# Fitting a helical minibinder to a DUF4136 protein

An arginine rises from a β-strand of our target, a bacterial DUF4136 domain-containing protein, placing a positive charge among the valines, serines and tyrosines of the binding site. The starting design is a 74-residue minibinder that lays its first helix across these strands, with its second helix beside a target loop.

Target sequence: MADDFACTLLTAEETQAVQGEPFKSAKPSQKITGDLMVSQCYFELPTTVNSIVLTVTRKGEGGRDPSQSWRDIFHREESGRKKEEKEEKEPLKIEGIGDEAFWTGTRVGGALYVLKGNSYIRISVGGAGDQTQKIEKSKALAESVLKRL

Starting binder: SRARLRRLLRRIQEVLAEMQYMEANLDLMRQQMRIYPSAFSPEVVRALRRAKRRLDDAMEAFYKLEAAVKRELQ

Predicted starting complex, target first:
């Protein structure tokens, strides 16, 4: 149960609604246990390019607050940490989901990050479509995930 | 030719699927290094650098395939 947590947060019906296909498998792909609990799931759709990756970061027992990690990622100047150069993409703030959300990505890839309470998630959706379409699909999937957090 | 176009489009889909997975793993590695900088060994840095190069190579492959598709459509 707990070792594939991210894989429990979306249903096949929800991927059908957003990507047009139900996933055929949900495979845990990364897991970190410690101060932060990280679970990553690869939801493979029959059309593999349309697959979804979900990563969930929660607080471990007596561990680091995920909201501090969120501030380090997205609010560096407020946290007192210096900006890492050259590889940082300018995040796009996304309204209307979770407590705060950002899109990071390029024309061909990217992911939606959403903070809710003491957890944050990252969702990427594969397939065709421009950035606007991928953001909307990612928001829809994120809504489903947040209901189960 | 139509057969060639289909092969190019299938290859594009394969590369995009690989890129999606590589991005998720790279982002997680980068976040872990930002959170835990003292766990920063030279071996871990080299692994992160290799992961980034693989993603960059995949992105270059995608752009080459995209250009090939455009030529096939002319």
């Amino acid at each position: 149960m707990a070792d594939d947590f991210a894989c429990t947060l979306l249903t096949a019906e929800e991927t059908q609604a957003v990507q047009g296909e139900p996933f055929k498998s949900a495979k845990p792909s990364q897991k970190i246990t410690g101060d932060l609990m990280v679970s990553q799931c690869y939801f493979e759709l029959p059309t593999t390019v349309n697959s979804i990756v979900l990563t969930v970061t929660r607080k471990g027992e007596g561990g680091r607050d995920p909201s501090q990690s969120w501030r380090d990622i997205f609010h560096r100047e407020e946290s007192g940490r210096k900006k890492e150069e050259k590889e940082e993409k300018e995040p796009l703030k996304i309204e209307g989901i979770g407590d705060e959300a950002f899109w990071t990505g390029t024309r061909v890839g990217g992911a939606l990050y959403v903070l809710k309470g003491n957890s944050y998630i990252r969702i990427s959706v594969g397939g065709a479509g421009d950035q606007t379409q991928k953001i909307e699909k990612s928001k829809a999937l994120a809504e489903s995930v947040l209901k189960r957090l | 030719s139509r057969a060639r176009l289909r092969r190019l489009l299938r290859r594009i889909q394969e590369v995009l699927a690989e890129m999606q997975y590589m991005e998720a793993n790279l982002d997680l590695m980068r976040q872990q290094m930002r959170i835990y900088p003292s766990a920063f060994s030279p071996e871990v840095v080299r692994a992160l650098r290799r992961a980034k190069r693989r993603l960059d190579d995949a992105m270059e492959a995608f752009y080459k395939l995209e250009a090939a598709v455009k030529r096939e459509l002319q």

All structures and outcomes here are computational predictions, untested by experiment. Each variant adds binder substitutions to the current lead, initially the starting design, and these carry forward only if the variant scores above it.

## The first helix across the strands

What do Ala24→Ile, Gln32→Ile, Ile35→Val and Glu66→Pro do together? They are predicted to impair binding severely. The bulkier residue 24 still meets target Val53, but the binder shifts, and its Gln20 loses hydrogen bonds to the backbone of target Ser51 and Ser124. Proline removes a salt bridge to target Arg107 and may strain the second helix, so the blame cannot be pinned on one position.

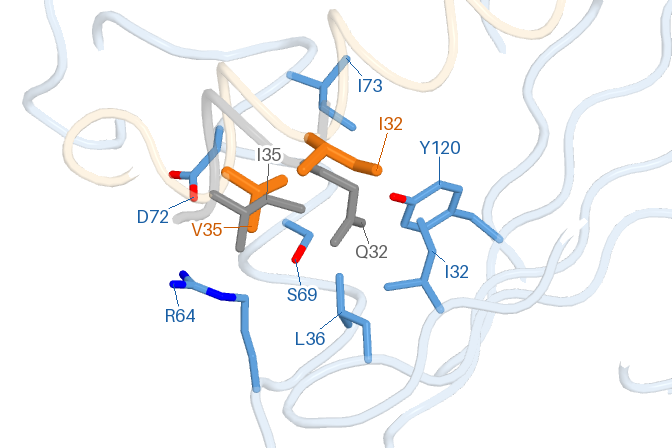
Ile35→Val and Gln32→Ile near target Ile32, Arg64 and Ile73, with old side chains gray, new ones orange and target residues blue. Each close-up shows one of several predicted models, with close polar atoms joined by dashes; the discussion ignores those that don't recur across predictions.

How about Gln13→Glu, Gln20→Asn and Arg34→Lys? Predicted binding is improved, and this variant becomes the current lead. Glu13 stays against target Val49, while the shorter Asn20 keeps only its hydrogen bond to target Ser124. Lys34 preserves the salt bridge to target Glu88 and also rests against Ile73. Added packing, here and at target Thr48 and Thr106, may account for the gain.

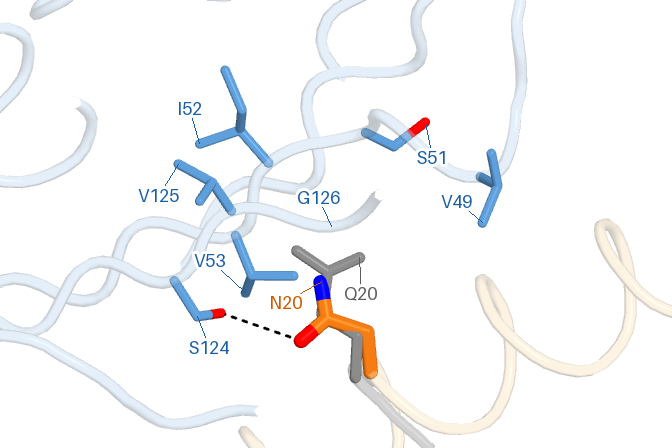
Gln20→Asn beside target Ser51, Val53 and Ser124.

What follows from Asp27→Asn and Gln32→Arg? The variant scores below the current lead. Asn27 still touches the strand arginine, target Arg122, but a neutral amide cannot keep aspartate's salt bridge. That is a plausible cost, although Arg32 also finds no lasting partner.

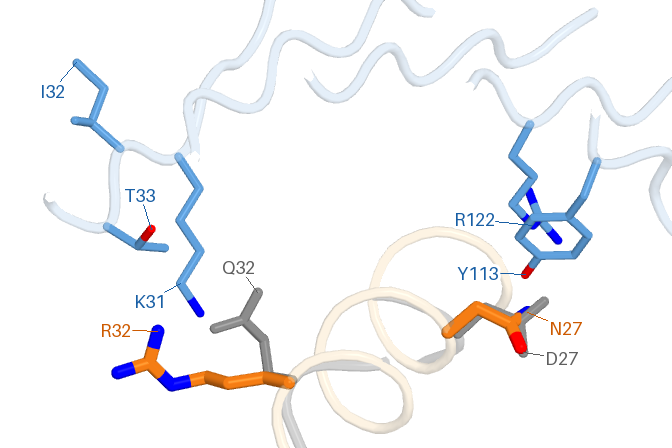
Asp27→Asn and Gln32→Arg with target Ile32, Tyr113 and Arg122.

## Around the target's helix and loops

Do Asn20→Glu, Asn25→Gln and Lys34→Arg change the picture? Predicted binding is essentially unchanged. Glu20 trades the hydrogen bond to target Ser124 for contact with Gly126. The other substitutions conserve their chemistry: Gln25 still hydrogen bonds to target Gln40, and Arg34 still pairs with target Glu88.

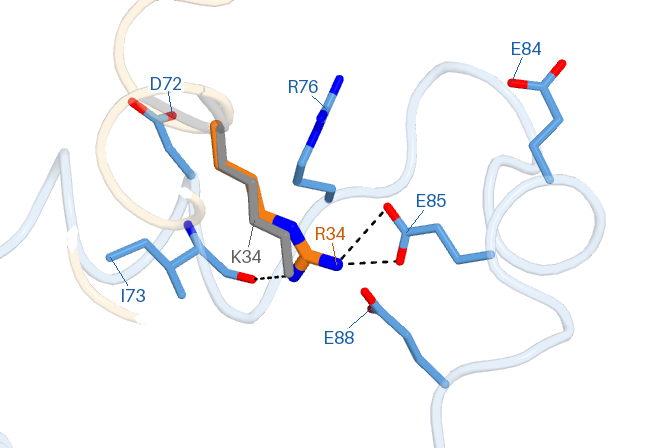
Lys34→Arg near target Ile73, Arg76 and Glu88.

What of Glu13→Asp, Leu16→Ile, Ile35→Val and Arg49→Glu? The set is predicted to be neutral. Binder residues 13 and 16 remain against target Val49, and Val35 reaches the same target residues as isoleucine. The binder's Glu49 now faces a like charge at target Glu88, a cost that is either small or offset elsewhere.

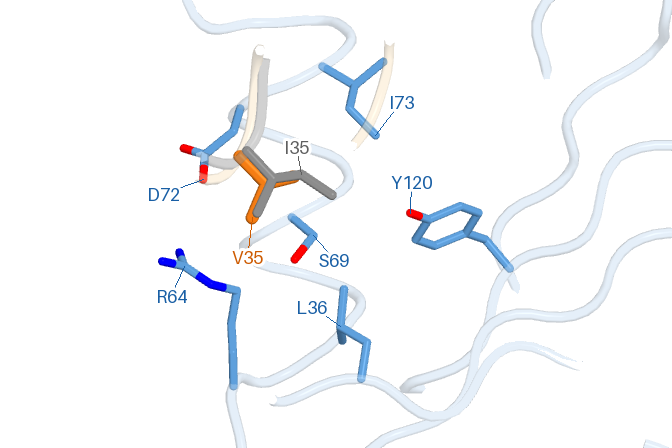
Ile35→Val among target Arg64, Ser69 and Ile73.

Where do Leu16→Glu, Asp56→Ala and Asp57→Leu leave the design? It scores about level with the current lead. Glu16 only grazes target Val49, alanine maintains the contact with target Thr106, and residue 57 has no stable partner before or after.

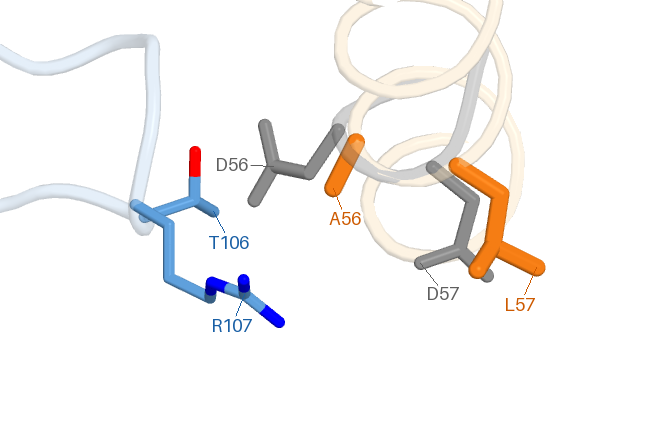
Asp56→Ala and Asp57→Leu beside target Thr106 and Arg107.

What happens when Lys34→Arg comes with Lys52→Met? Predicted binding stays about the same. Arginine, like lysine, offers a hydrocarbon stem to target Ile73 and a positive tip to Glu88. Neither side chain at binder position 52 engages the target consistently.

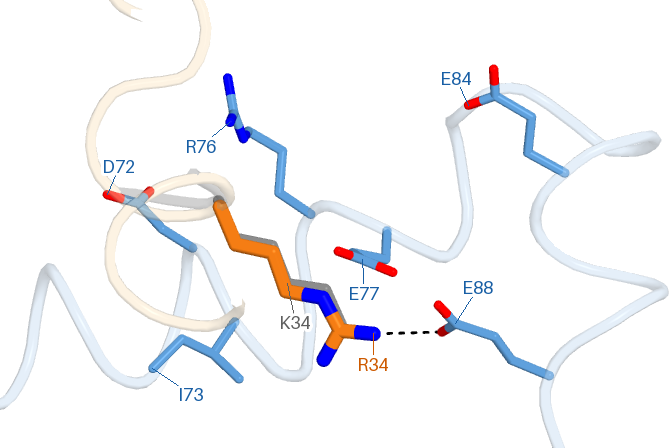
Lys34→Arg with target Asp72, Ile73 and Glu88.

## The strand surface and its edges

How does the binder take Ala17→Pro, Ala24→Val and Tyr36→Leu? The combination is predicted to be strongly deleterious. Val24 stays on target Val53, but hydrogen bonds to target Ser124 and Gln40 disappear, and Leu36 loses tyrosine's faint contacts. Proline and branched valine both suit helices less well than alanine, so either could be disturbing the fit.

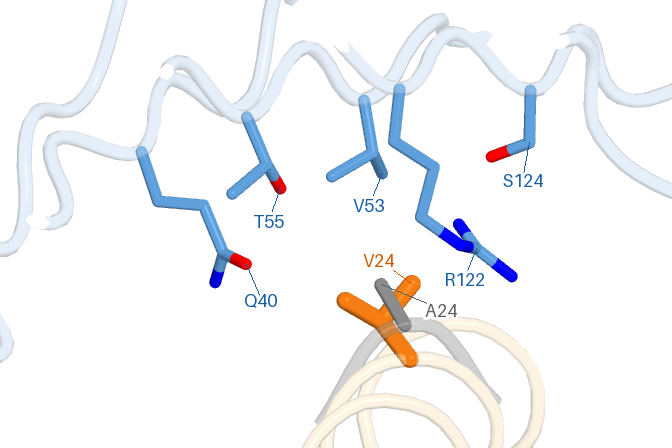
Ala24→Val facing target Val53, Thr55 and Arg122.

And Glu13→His, Leu16→Phe and Ala24→Leu? This variant scores far below the current lead. Both new rings keep contact with target Val49, but Leu24 leaves target Val53 for Gln40, Thr55 and Arg122, and the same hydrogen bonds vanish. Isoleucine, valine and leucine at binder position 24 have now all accompanied large losses, suggesting little spare room there, though none is tested alone.

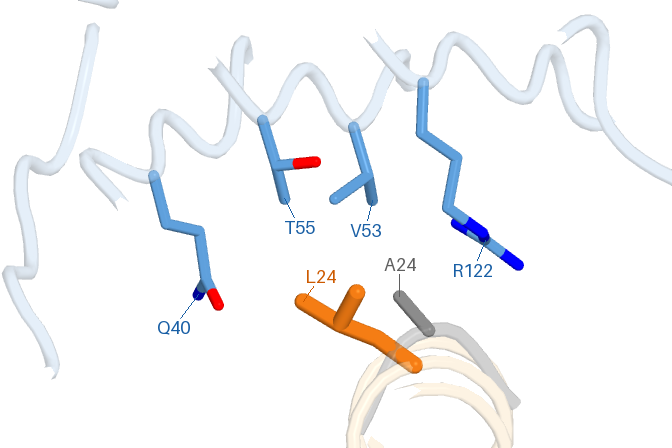
Ala24→Leu among target Gln40, Val53, Thr55 and Arg122.

What comes of Glu13→Gln, Ala17→Gly, Lys34→Arg and Asp56→Glu? Predicted binding is reduced. Gly17 only brushes target Thr48, Glu56 leaves target Thr106, and Arg34 lacks the salt bridge to target Glu88. The binder's Glu60 also parts from target Arg107. Since Arg34 is tolerated in earlier variants, the trouble may lie in the combination.

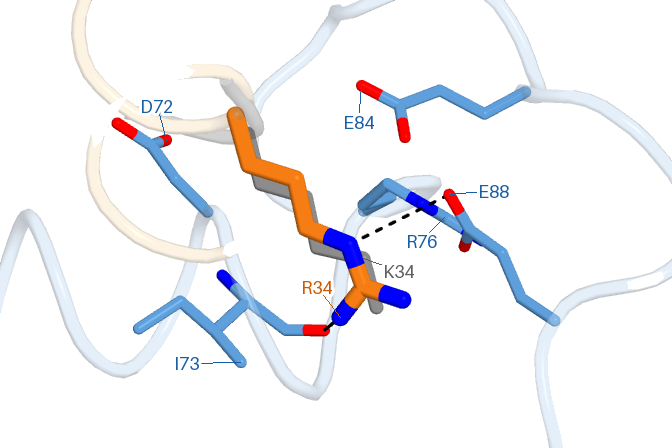
Lys34→Arg alongside target Ile73, Arg76 and Glu88.

How do Asn25→Arg, Lys52→Tyr and Asp57→Thr fare? They are predicted to impair binding. Arg25 remains against target Gln30 but gives up the hydrogen bond to Gln40 that both asparagine and glutamine make. Binder residues 52 and 57 stay out of regular contact, leaving position 25 the likeliest cause.

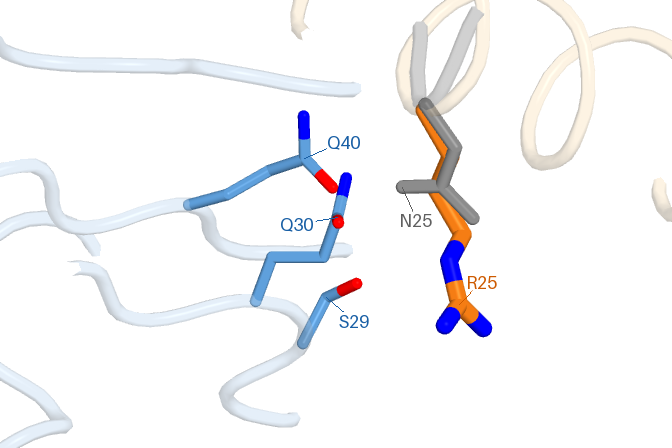
Asn25→Arg near target Ser29, Gln30 and Gln40.

## Charged residues along the interface

What is the effect of Asp27→Gln with Lys34→Gln? The pair is predicted to be deleterious. Gln27 merely skims target Arg122, while Gln34 keeps its contact with target Ile73 but not Glu88. Both salt bridges go with the charges, which probably explains the decline.

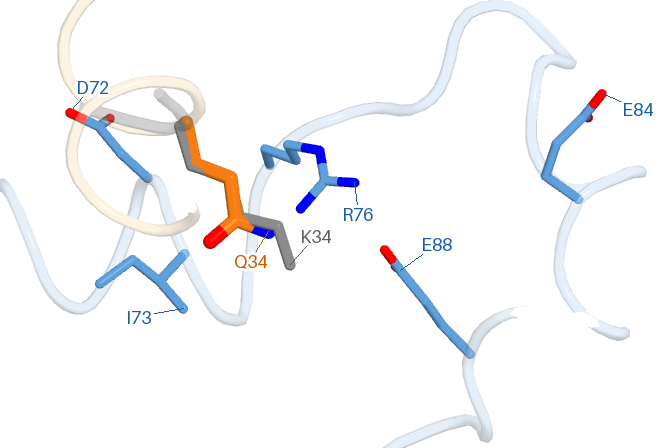
Lys34→Gln beside target Ile73 and Glu88.

What about Arg30→Pro, Ile35→Pro, Arg49→Trp and Glu60→Gln? The variant scores below the current lead. Binder positions 30 and 49 lose their salt bridges to target Glu88, and Gln60 offers target Arg107 a hydrogen bond in place of a charge pair. Neither proline holds on to the target, and both remove a backbone hydrogen bond donor from the helix.

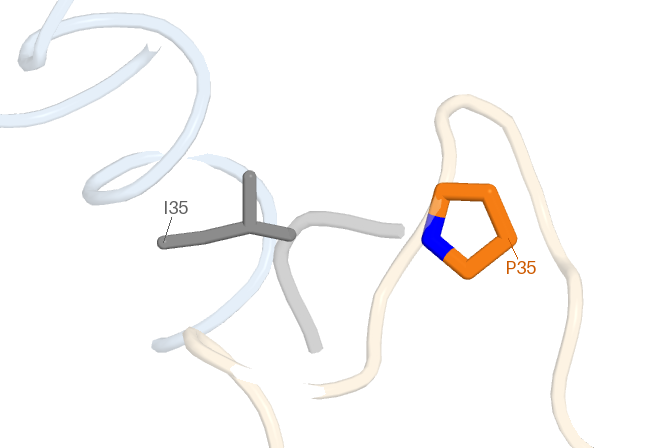
Ile35→Pro, with the old binder laid onto the new pose and no target residue near enough to draw.

How does the design respond to Tyr21→Asn and Asp56→Glu? The pair is predicted to improve binding and joins the current lead. Where tyrosine simply leans on target Ser29, Asn21 forms a hydrogen bond. Glu56, one carbon longer than aspartate, keeps target Thr106 and reaches Arg107 for a salt bridge. Either could help, though Glu56 makes no such bridge in its earlier appearance, so its value seems to depend on context.

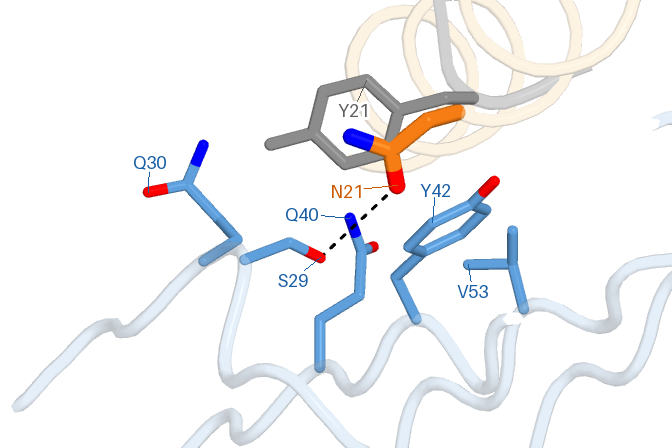
Tyr21→Asn near target Ser29, Gln40 and Tyr42.

What do Leu16→Trp, Ala17→Ser, Asp27→Glu and Ile35→Leu bring? Predicted binding is sharply reduced. Trp16 stays on target Val49 and Ser17 adds hydrogen bonds, but Leu35 loses target Ile73 and the binder's Ala24 comes away from target Val53. Glu27 bonds to target Tyr113 instead of pairing with Arg122, suggesting that length matters here as well as charge.

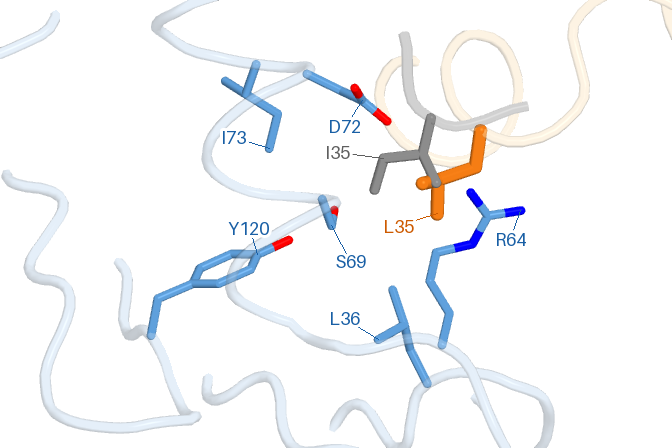
Ile35→Leu among target Arg64, Ser69 and Ile73.

## The target's Val49 loop and tyrosines

Where do Ala17→Gly, Glu18→Met, Gln31→Asp and Glu66→Tyr take the design? It scores above the current lead and replaces it. Tyr66 settles against target Val49, which glutamate hardly reaches, and Asp31 keeps the hydrogen bond to target Tyr113. Gly17 and Met18 make only glancing contacts, but the binder's Glu13 gains a backbone-to-backbone hydrogen bond with target Val49. Glycine may let the helix sit closer in this setting, although it also appears in an earlier variant that loses ground.

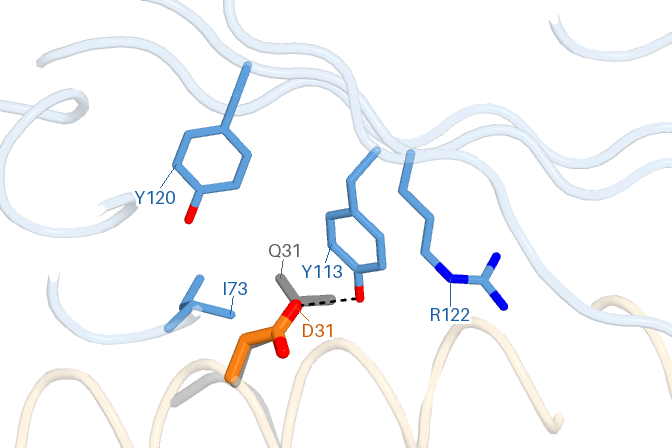
Gln31→Asp with target Ile73, Tyr113, Tyr120 and Arg122.

What results from Arg4→Glu and Asn21→Glu? They are predicted to be neutral. Binder residue 4 lies off the interface. Glu21 retains the hydrogen bond to target Ser29 and the contact with Tyr42, while dropping a bond to Gln40.

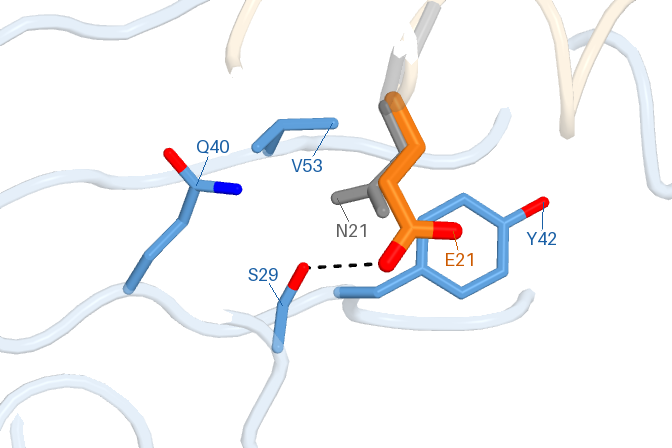
Asn21→Glu beside target Ser29, Gln40 and Tyr42.

How do Glu13→Gly and Asn20→Arg compare? Predicted binding is about unchanged. Gly13 loses the backbone bond to target Val49, while the long Arg20 leaves target Ser124 and bonds to Ser51 and the Val49 backbone. The gains and losses may cancel.

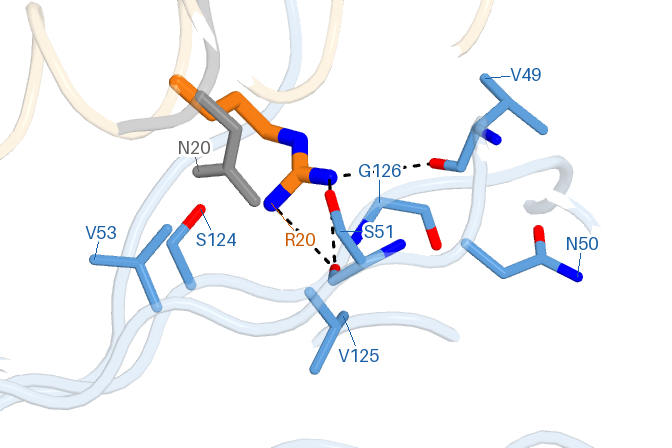
Asn20→Arg near target Val49, Ser51, Ser124 and Gly126.

What happens with Glu13→Gln, Glu23→Gln, Tyr36→Ser and Asp57→Ala? The variant scores roughly even with the current lead. Gln13 bonds through its backbone to target Thr48, residue 23 remains marginal, and Ser36 replaces packing against target Arg64 with a hydrogen bond. Ala57 gives up a salt bridge to target Arg107, perhaps cheaply because the binder's Glu56 and Glu60 remain.

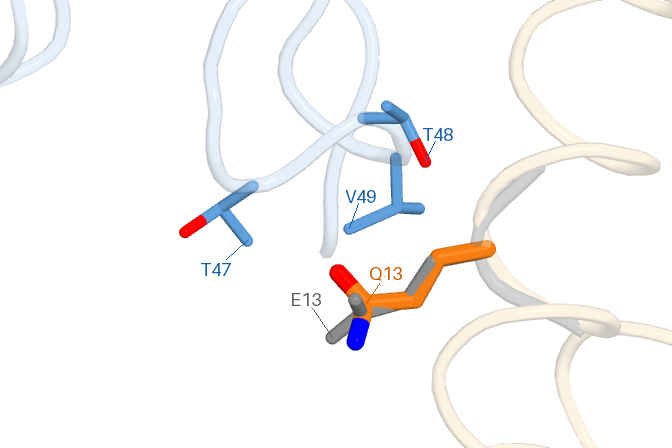
Glu13→Gln alongside target Thr47, Thr48 and Val49.

## The whole interface

The best design overall carries Gln13→Glu, Ala17→Gly, Glu18→Met, Gln20→Asn, Tyr21→Asn, Gln31→Asp, Arg34→Lys, Asp56→Glu and Glu66→Tyr. It scores far above the starting design, and its interface is predicted with confidence.

Final binder: SRARLRRLLRRIEEVLGMMNNMEANLDLMRDQMKIYPSAFSPEVVRALRRAKRRLEDAMEAFYKLYAAVKRELQ

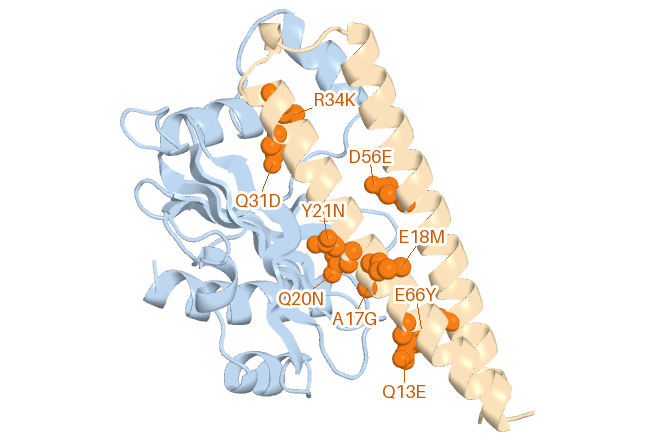
The final complex, with the target pale blue, the binder pale orange and side chains that differ from the start as orange spheres.

Because the substitutions always come in groups, the preferences of single positions are inferences. Over the strands, the predictions favor a small alanine at binder position 24 against target Val53, and aspartate at 27 opposite target Arg122. Around these they favor hydrogen-bonding side chains: a polar residue at 21 for target Ser29, an amide at 25 for target Gln40, and aspartate or glutamine at 31 for target Tyr113. Position 20 accepts varied polar residues. The binder's Leu28, never varied, covers target Ile32 and Val38.

Toward the edges, the predictions favor lysine or arginine at binder position 34 for target Glu88, and isoleucine or valine at 35 against target Ile73. The second helix offers acidic residues at 56 and 60 to target Arg107, while the binder's Leu16, Met59, Tyr63 and Tyr66 supply nonpolar surface for target Val49 and Val108.

The predictions argue against enlarging the binder's Ala24, changing the charge or length of its Asp27, placing arginine at position 25, or putting proline into either helix.